Biochemist: A tyrosine on one of the target's loops meets both helices of our 64-residue minibinder. The target is a putative sensory transduction regulator from Devosia enhydra, possibly just one domain of it.

Target sequence: MQHKMASVALLLASIALPSSVQAQAAGEQIIDGGAVDTVLAIAQRHGDATREHQMNGNPGISGRMADTDYYIYFVNCDSEGVCEDINFYAGFSESQPTLESINEWNRDRRFGKAYIDYEDDAVIEMDINLEYGVTADNLDAGFLVWETVLTEFRTHIGYE

Starting binder: MLNKSSAEVKEAIDKIFRAMDKTKLKTKRVIKENADSGNIEEVIEEIEKIFERFFKAVEKILNQ

Computed backbone of the complex, before any changes:
């Protein structure tokens, strides 16, 4: 009995210890949602990317990876130009998805939110919270996740 | 006029801005891909289709 409880406590403590706090303490560059050109530089390590402005005036980035055009929306920006989140977005024009296929993606996959937009096109999105900053390595890993999401979603909906 | 909260109005406006961003990006791609085509009427027709889809999307957003 006591041996099993001690094993459980050790496992829980191990899960709690490798928190994001230690990753931040590792000294990697901290990036928040005000550092648009830094986010752009990281995007450019993964493929073509260009700084833009959204139609609402917020910053944006257009890019391409995994043979797919994508966009980064900077979201909930304050008067100082610091944004809380970035939202990766890719739309698939004339893809004609079914609700069943979209539901299957959302049920079975860990990353990316899929939906059918107001033009009846498939869309995949992924948010990364930048509030209080993330390390550059964490954000770079986020781009690798996004590349995987793009590749797998294209295959899922049968888009060339 | 709609009986909607200010939050619902903001949501609709945000969706319209997202649709505008999509329309802008698609238009830029058509222009870039056809820079040397020499058939401006085909390019115009493609852009007209892009805007038709945009306006239908706006109608759906406003009628939800």
């Amino acid at each position: 009995m006591q041996h099993k409880m001690a094993s459980v406590a050790l496992l829980l403590a191990s899960i709690a210890l490798p928190s994001s706090v230690q990753a931040q303490a590792a000294g990697e560059q901290i990036i928040d949602g005000g550092a648009v050109d830094t986010v752009l530089a990281i995007a450019q390590r993964h493929g073509d990317a260009t700084r833009e402005h959204q139609m609402n005036g917020n910053p944006g980035i257009s890019g391409r990876m995994a043979d797919t055009d994508y966009y980064i929306y900077f979201v909930n920006c304050d008067s100082e130009g610091v944004c809380e989140d970035i939202n990766f977005y890719a739309g698939f024009s004339e893809s004609q998805p079914t609700l069943e296929s979209i539901n299957e993606w959302n049920r079975d996959r860990r990353f990316g939110k899929a939906y059918i937009d107001y033009e009846d096109d498939a869309v995949i999105e992924m948010d990364i919270n930048l509030e209080y900053g993330v390390t550059a390595d964490n954000l770079d890993a986020g781009f690798l996740v996004w590349e995987t999401v793009l590749t797998e979603f294209r295959t899922h909906i049968g888009y060339e | 006029m709609l009986n909607k909260s200010s939050a619902e109005v903001k949501e609709a406006i945000d969706k319209i801005f997202r649709a505008m961003d999509k329309t802008k990006l698609k238009t830029k791609r058509v222009i870039k891909e056809n820079a040397d085509s020499g058939n401006i009427e085909e390019v115009i027709e493609e852009i007209e289709k892009i805007f038709e889809r945009f306006f239908k999307a706006v109608e759906k957003i406003l009628n939800q």

Structural biologist: Every structure and binding change I describe is a computational prediction, not an observation. Each design makes swaps in the parent, meaning the best binder so far.

Biochemist: What does F17E+K26D+D36E do? Binder F17 rests on target M55 and N56, K26 pairs with target E119, and D36 has no steady partner.

Structural biologist: Computed binding goes down. E17 keeps the same neighbours, and D26 hydrogen-bonds to target S93. Binder R18 loses its hydrogen bond to target N87, and R29 its salt bridge to target D69. Those losses may contribute, but no single swap can be blamed.

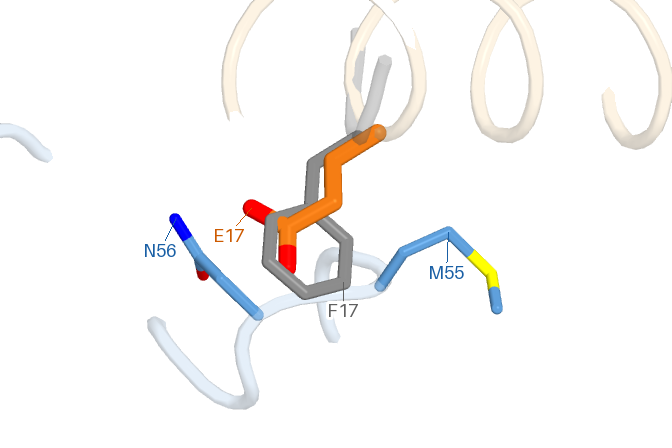
F17E, with the old side chain gray, the new one orange, and target M55 and N56 blue. These views use one predicted model apiece and draw its polar contacts as dashes; the text follows the consensus of the predictions, so the two can differ.

Biochemist: And F17L+L25M+K28R? Further along the first helix from F17, L25 touches target Y71 and K28 pairs with target E52.

Structural biologist: It is predicted to be tolerated, without gain, so the parent stays. L17 and R28 keep the old partners, while M25 adds target Y89. Each swap probably preserves enough of the original chemistry.

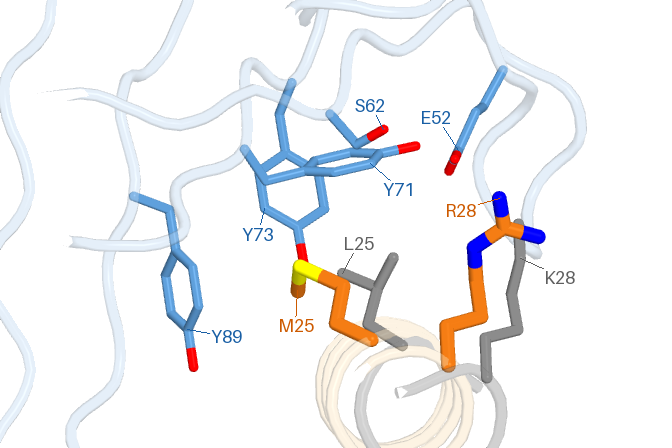
L25M+K28R near target E52, Y71 and Y89.

Biochemist: In K15Y+R18K+K60R, both original lysines hydrogen-bond to that loop tyrosine, target Y118. Binder R18 engages target Y73, N87 and E125. What happens?

Structural biologist: The set is predicted to be damaging. R60 keeps the old contacts, Y15 touches target Y118 without the hydrogen bond, and K18 retains only the salt bridge to target E125. Lysine plausibly cannot match arginine's broad, flat tip, which packs and donates hydrogen bonds at once.

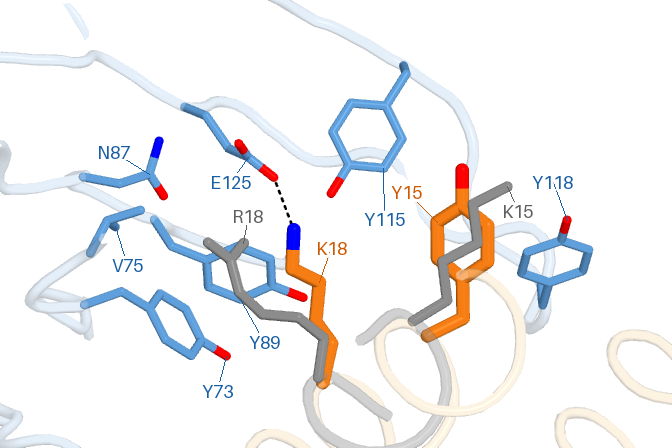
R18K+K15Y with target Y73, N87, Y118 and E125.

Biochemist: How about M20W+A57W+K60H? M20 lies against target M55. On the second helix, A57 and K60 meet target Y118, and K60 also pairs with target D120.

Structural biologist: Computed binding goes down sharply. The tryptophans keep the old neighbours, but H60 loses steady contact, the binder shifts, and its K15 leaves target Y118. The extra bulk may not fit the original arrangement.

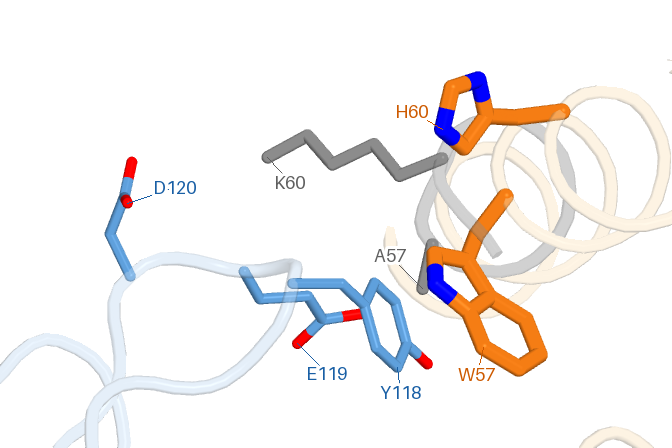
A57W+K60H beside target Y118, E119 and D120.

Biochemist: What of R18A+L25P+K28L, changing the arginine at target E125, the leucine at target Y71 and the lysine at target E52?

Structural biologist: That is predicted to be severely damaging. No reliable bound arrangement emerges, so I cannot describe new contacts. Removing salt bridges while putting proline, which lacks a backbone hydrogen-bond donor, into a helix is a plausible cause.

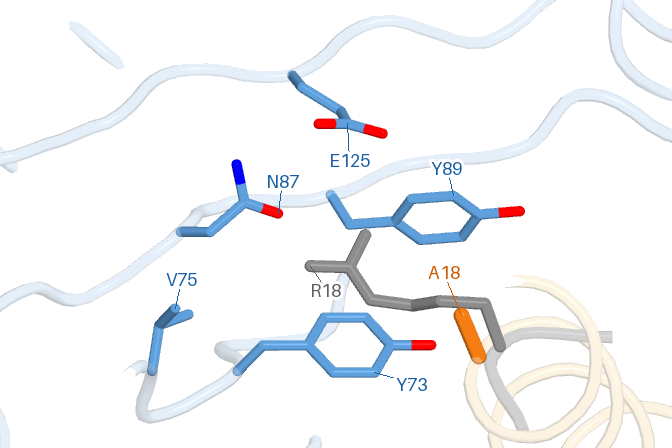
R18A, laid onto the parent's pose, with target Y73, N87 and E125.

Biochemist: Then D21V+L25F+K26D? D21 touches target Q54, M55 and Y73, bonding to the methionine's backbone. L25 meets target Y71, and K26 target E119.

Structural biologist: Computed binding goes up, and this becomes the parent. V21 settles against target Y71 and Y89, F25 spreads over target S62, D69, Y70 and Y71, and D26 hydrogen-bonds to target S93. Binder R18 also reaches target Y89, although binder K28 loses its salt bridge. Nonpolar side chains probably suit these tyrosine-rich strands, but the swaps share the credit.

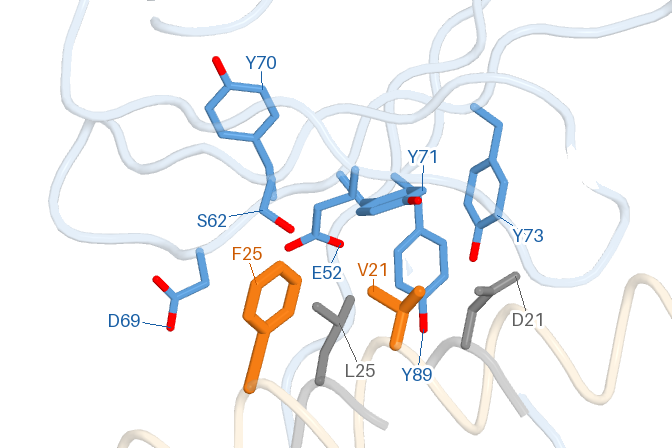
D21V+L25F against target S62, D69, Y70, Y71 and Y89.

Biochemist: From there, what about R18I+F25Y+I61V? R18 and F25 sit as described, and I61 touches target Y118.

Structural biologist: Here computed binding goes down. I18 still lies against target Y73 and Y89 but cannot bond to target N87 or E125. Y25 trades target Y71 for a hydrogen bond to the backbone of target Y70, and V61 keeps its neighbour. I suspect the arginine's missing polar contacts.

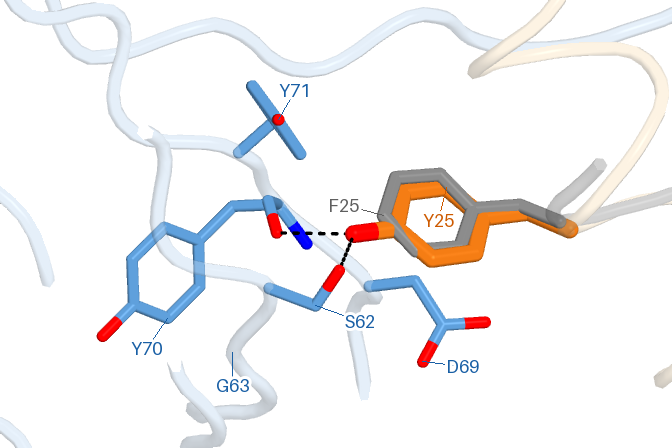
F25Y near target S62, D69, Y70 and Y71.

Biochemist: And F25Y+A57D+I61F? The same ring changes, along with A57, which nestles against target Y118 and E119, and I61 beside that tyrosine.

Structural biologist: The combination is predicted to be damaging. Y25 again bonds to the target backbone and F61 stays on target Y118, but D57 puts a negative charge near target E119. Binder K15 also loses target Y118. Repulsion from that acidic loop is a reasonable guess.

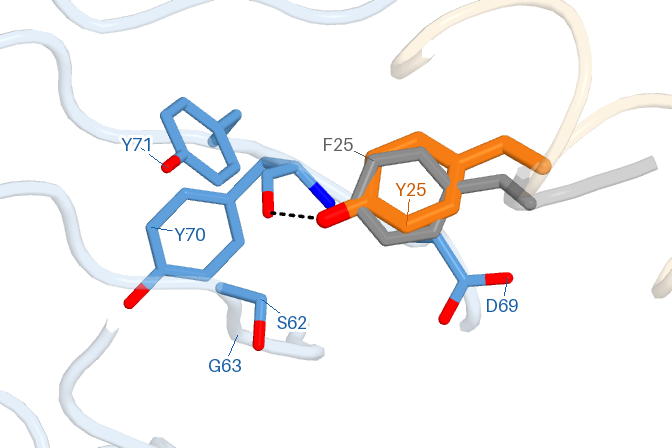
F25Y with target D69, Y70 and Y71.

Biochemist: What follows from F17L+V21D+F25M? F17 lies on target M55 and N56, while V21 and F25 cover the tyrosine-rich strands.

Structural biologist: Computed binding goes down. L17 keeps those neighbours, D21 returns to target Q54, M55 and Y73, and M25 touches only target Y71. Binder R18 loses target N87 and Y89 too. This seems to undo the packing the parent gained.

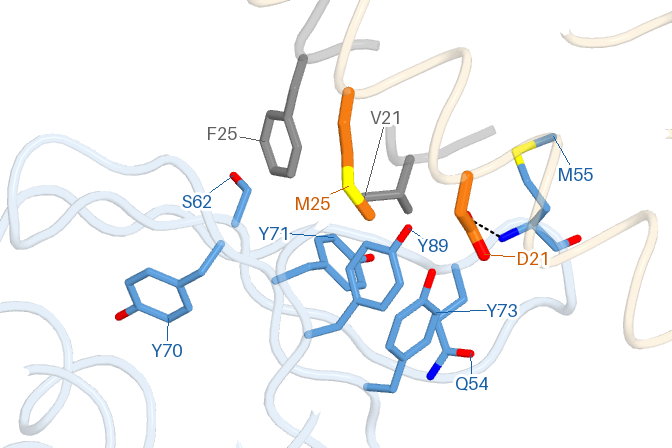
F25M+V21D among target M55, Y71, Y73 and Y89.

Biochemist: Consider K15P+K24M+F25L. K15 bonds to target Y118, K24 to target E52 and S62, and F25 spans the patch around target Y70.

Structural biologist: These are predicted to be tolerated, and the parent stands. P15 still touches target Y118, L25 meets target D69 and Y70, and M24 takes up target Y71. The methionine may cover what the smaller leucine leaves bare. The contacts don't explain how the helix accommodates proline.

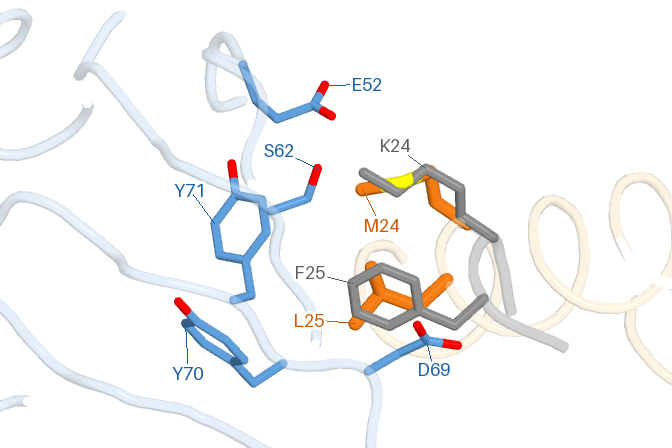
F25L+K24M near target E52, D69, Y70 and Y71.

Biochemist: What about F17N+K22S+F25K? Besides the rings at target M55 and Y70, it changes K22, which touches target G91 and forms salt bridges with target D117, E119 and D121.

Structural biologist: Computed binding goes down steeply, and the binder's placement is too uncertain to read contacts from. Losing both the charge facing that acidic cluster and the aromatic packing could account for it.

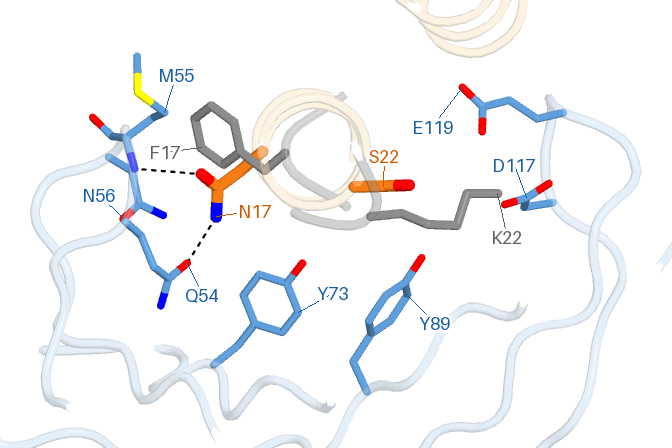
F17N+K22S with target M55, N56, D117 and E119.

Biochemist: And R18Q+A57Q+I61M? R18 bonds to target N87 and E125, while A57 and I61 lean on target Y118.

Structural biologist: This design is predicted to be strongly damaging. Q57 and M61 keep the old partners. Q18 touches target Y89 and hydrogen-bonds to target Y115, but the arginine's bonds are gone. A neutral amide is probably a poor substitute beside a glutamate.

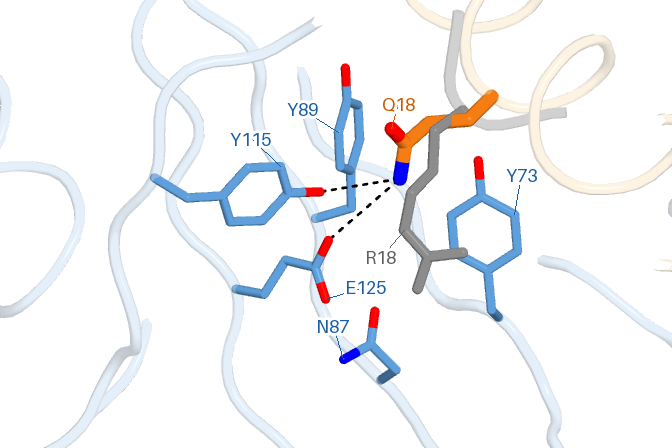
R18Q among target N87, Y89, Y115 and E125.

Biochemist: How does R18S+R53Q+F54Y fare? Along with that same arginine, it replaces binder R53, paired with target E94 and E119, and binder F54, which only grazes target E119.

Structural biologist: Computed binding goes down a long way. S18 reaches target Y73 and Y89 but not E125, and binder Q53 and Y54 merely brush target E119. Stripping positive charges from an interface with so acidic a partner is the likely cost.

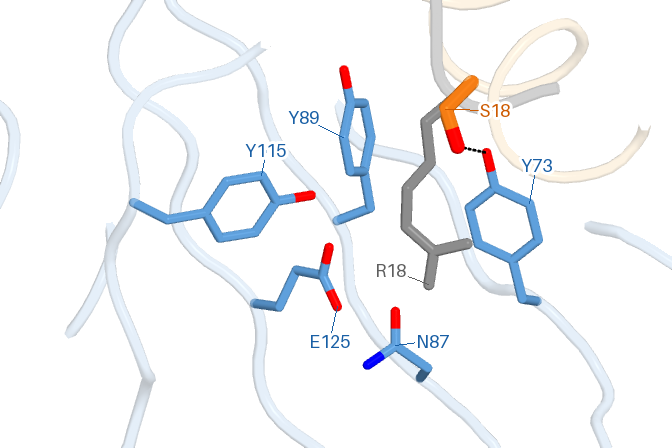
R18S near target Y73, Y89 and E125.

Biochemist: Next is K15M+F17S+F25Y, at positions facing target Y118, M55 and Y70 respectively. What is predicted?

Structural biologist: Computed binding holds about level, so nothing is carried forward. M15 touches target Y118 without a hydrogen bond, S17 bonds to target Y73, and Y25 to target S62 and the Y70 backbone. New polar contacts may offset the losses. It also suggests that F25Y alone need not explain the earlier setbacks.

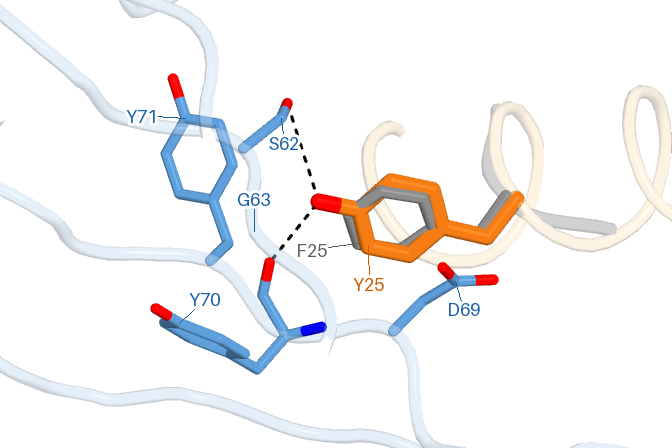
F25Y beside target S62, D69 and Y70.

Biochemist: What about F17D+V21L+D26E? F17 sits on target M55 and N56, V21 on target Y71 and Y89, and D26 bonds to target S93.

Structural biologist: The trio is predicted to be tolerated, leaving the parent in place. D17 hydrogen-bonds to target Y73 and the M55 backbone. L21 meets target Y71 and Y73, E26 approaches the like-charged target E94, and binder F25 loses target Y71. Gains and losses may cancel.

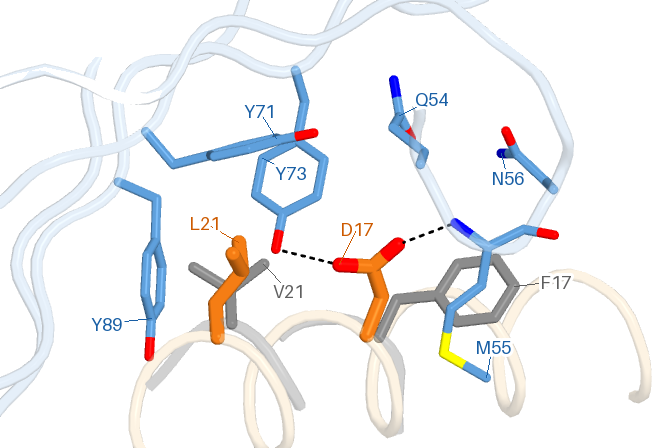
F17D+V21L with target M55, Y71 and Y73.

Biochemist: And F17D+K24R+Q64E? F17 starts on target M55 again, K24 bonds to target E52 and S62, and the binder's terminal Q64 touches target Y118.

Structural biologist: It is predicted to be advantageous, and becomes the parent. D17 makes the same hydrogen bonds, R24 keeps the salt bridge to target E52, and E64 adds a hydrogen bond to target Y118. Binder I13 and I16 now meet target M55, and binder D14 bonds to target N56. A closer fit along that loop may help, though F17D brings no net gain in its previous company.

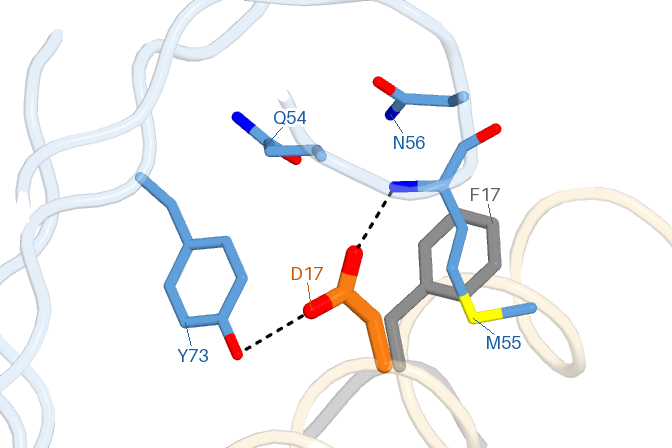
F17D beside target M55, N56 and Y73.

Biochemist: What does E11K+E45A+K49H do? None of those binder residues has steady contact with the target.

Structural biologist: Computed binding is essentially unchanged, and the parent is kept. H49 finds a hydrogen bond to target E94, while K11 and A45 remain unpartnered. These positions are probably too peripheral to matter much.

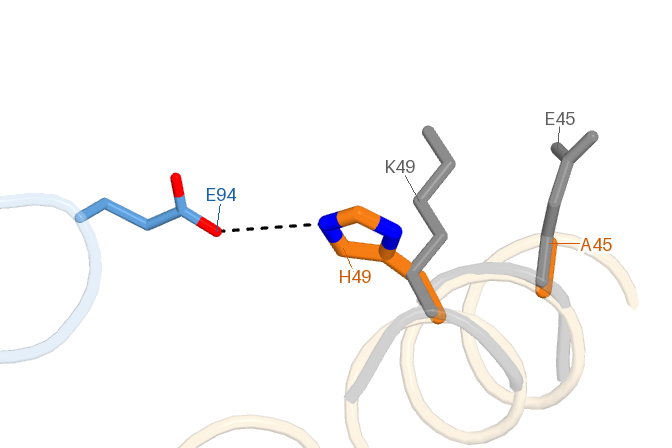
K49H+E45A with target E94.

Biochemist: And D17I+K22Q+F54K? D17 bonds to target M55 and Y73, K22 faces the target's acidic cluster, and binder F54 skims target E119.

Structural biologist: Computed binding goes down markedly. I17 touches target M55 and N56 without the aspartate's hydrogen bonds, and binder I13 and I16 leave that loop. Q22 bonds to target S93 but forms no salt bridges. Binder K54 pairs with target E119, which apparently cannot compensate.

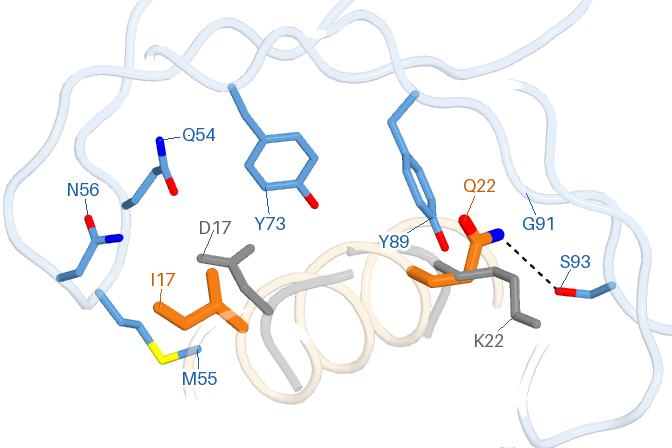
K22Q+D17I near target M55, N56, G91 and S93.

Biochemist: Which design is best overall?

Structural biologist: The one carrying D21V+L25F+K26D and F17D+K24R+Q64E. Its computed binding is far above the starting binder's, and its interface is confidently predicted.

Final binder: MLNKSSAEVKEAIDKIDRAMVKTRFDTKRVIKENADSGNIEEVIEEIEKIFERFFKAVEKILNE

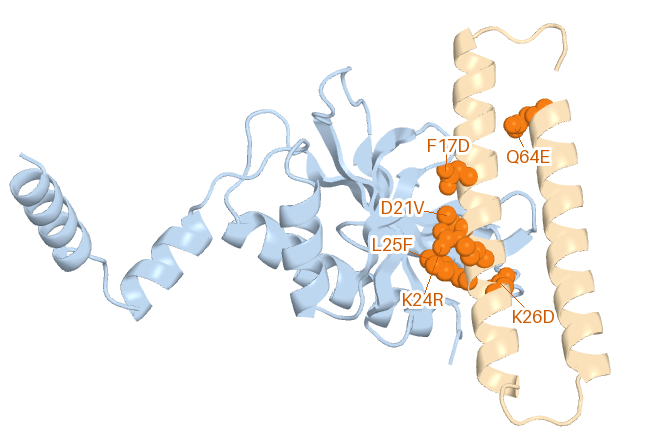
The whole final complex, target pale blue and binder pale orange, with side chains that differ from the start as orange spheres.

Biochemist: So what does this target want from a binder?

Structural biologist: The swaps come in groups, so individual roles are inferred. On the first helix, the predictions favor arginine at 18, reaching target N87 and E125 past Y73 and Y89, and lysine at 22, facing target D117, E119 and D121. Every design replacing either has lower computed binding.

They also favor nonpolar cover for the target's strand tyrosines, with valine at 21 and phenylalanine at 25, though leucine at either, or tyrosine at 25, is tolerated in some combinations. Position 17 accepts several side chains, with aspartate offering hydrogen bonds to target M55 and Y73. Binder K15, A57, K60, I61 and E64 surround target Y118, while R24 and R53 pair with nearby target acids.

The predictions argue against removing the central positive charges, putting proline or lysine at 25, restoring aspartate at 21, or placing a bulky or acidic side chain at 57.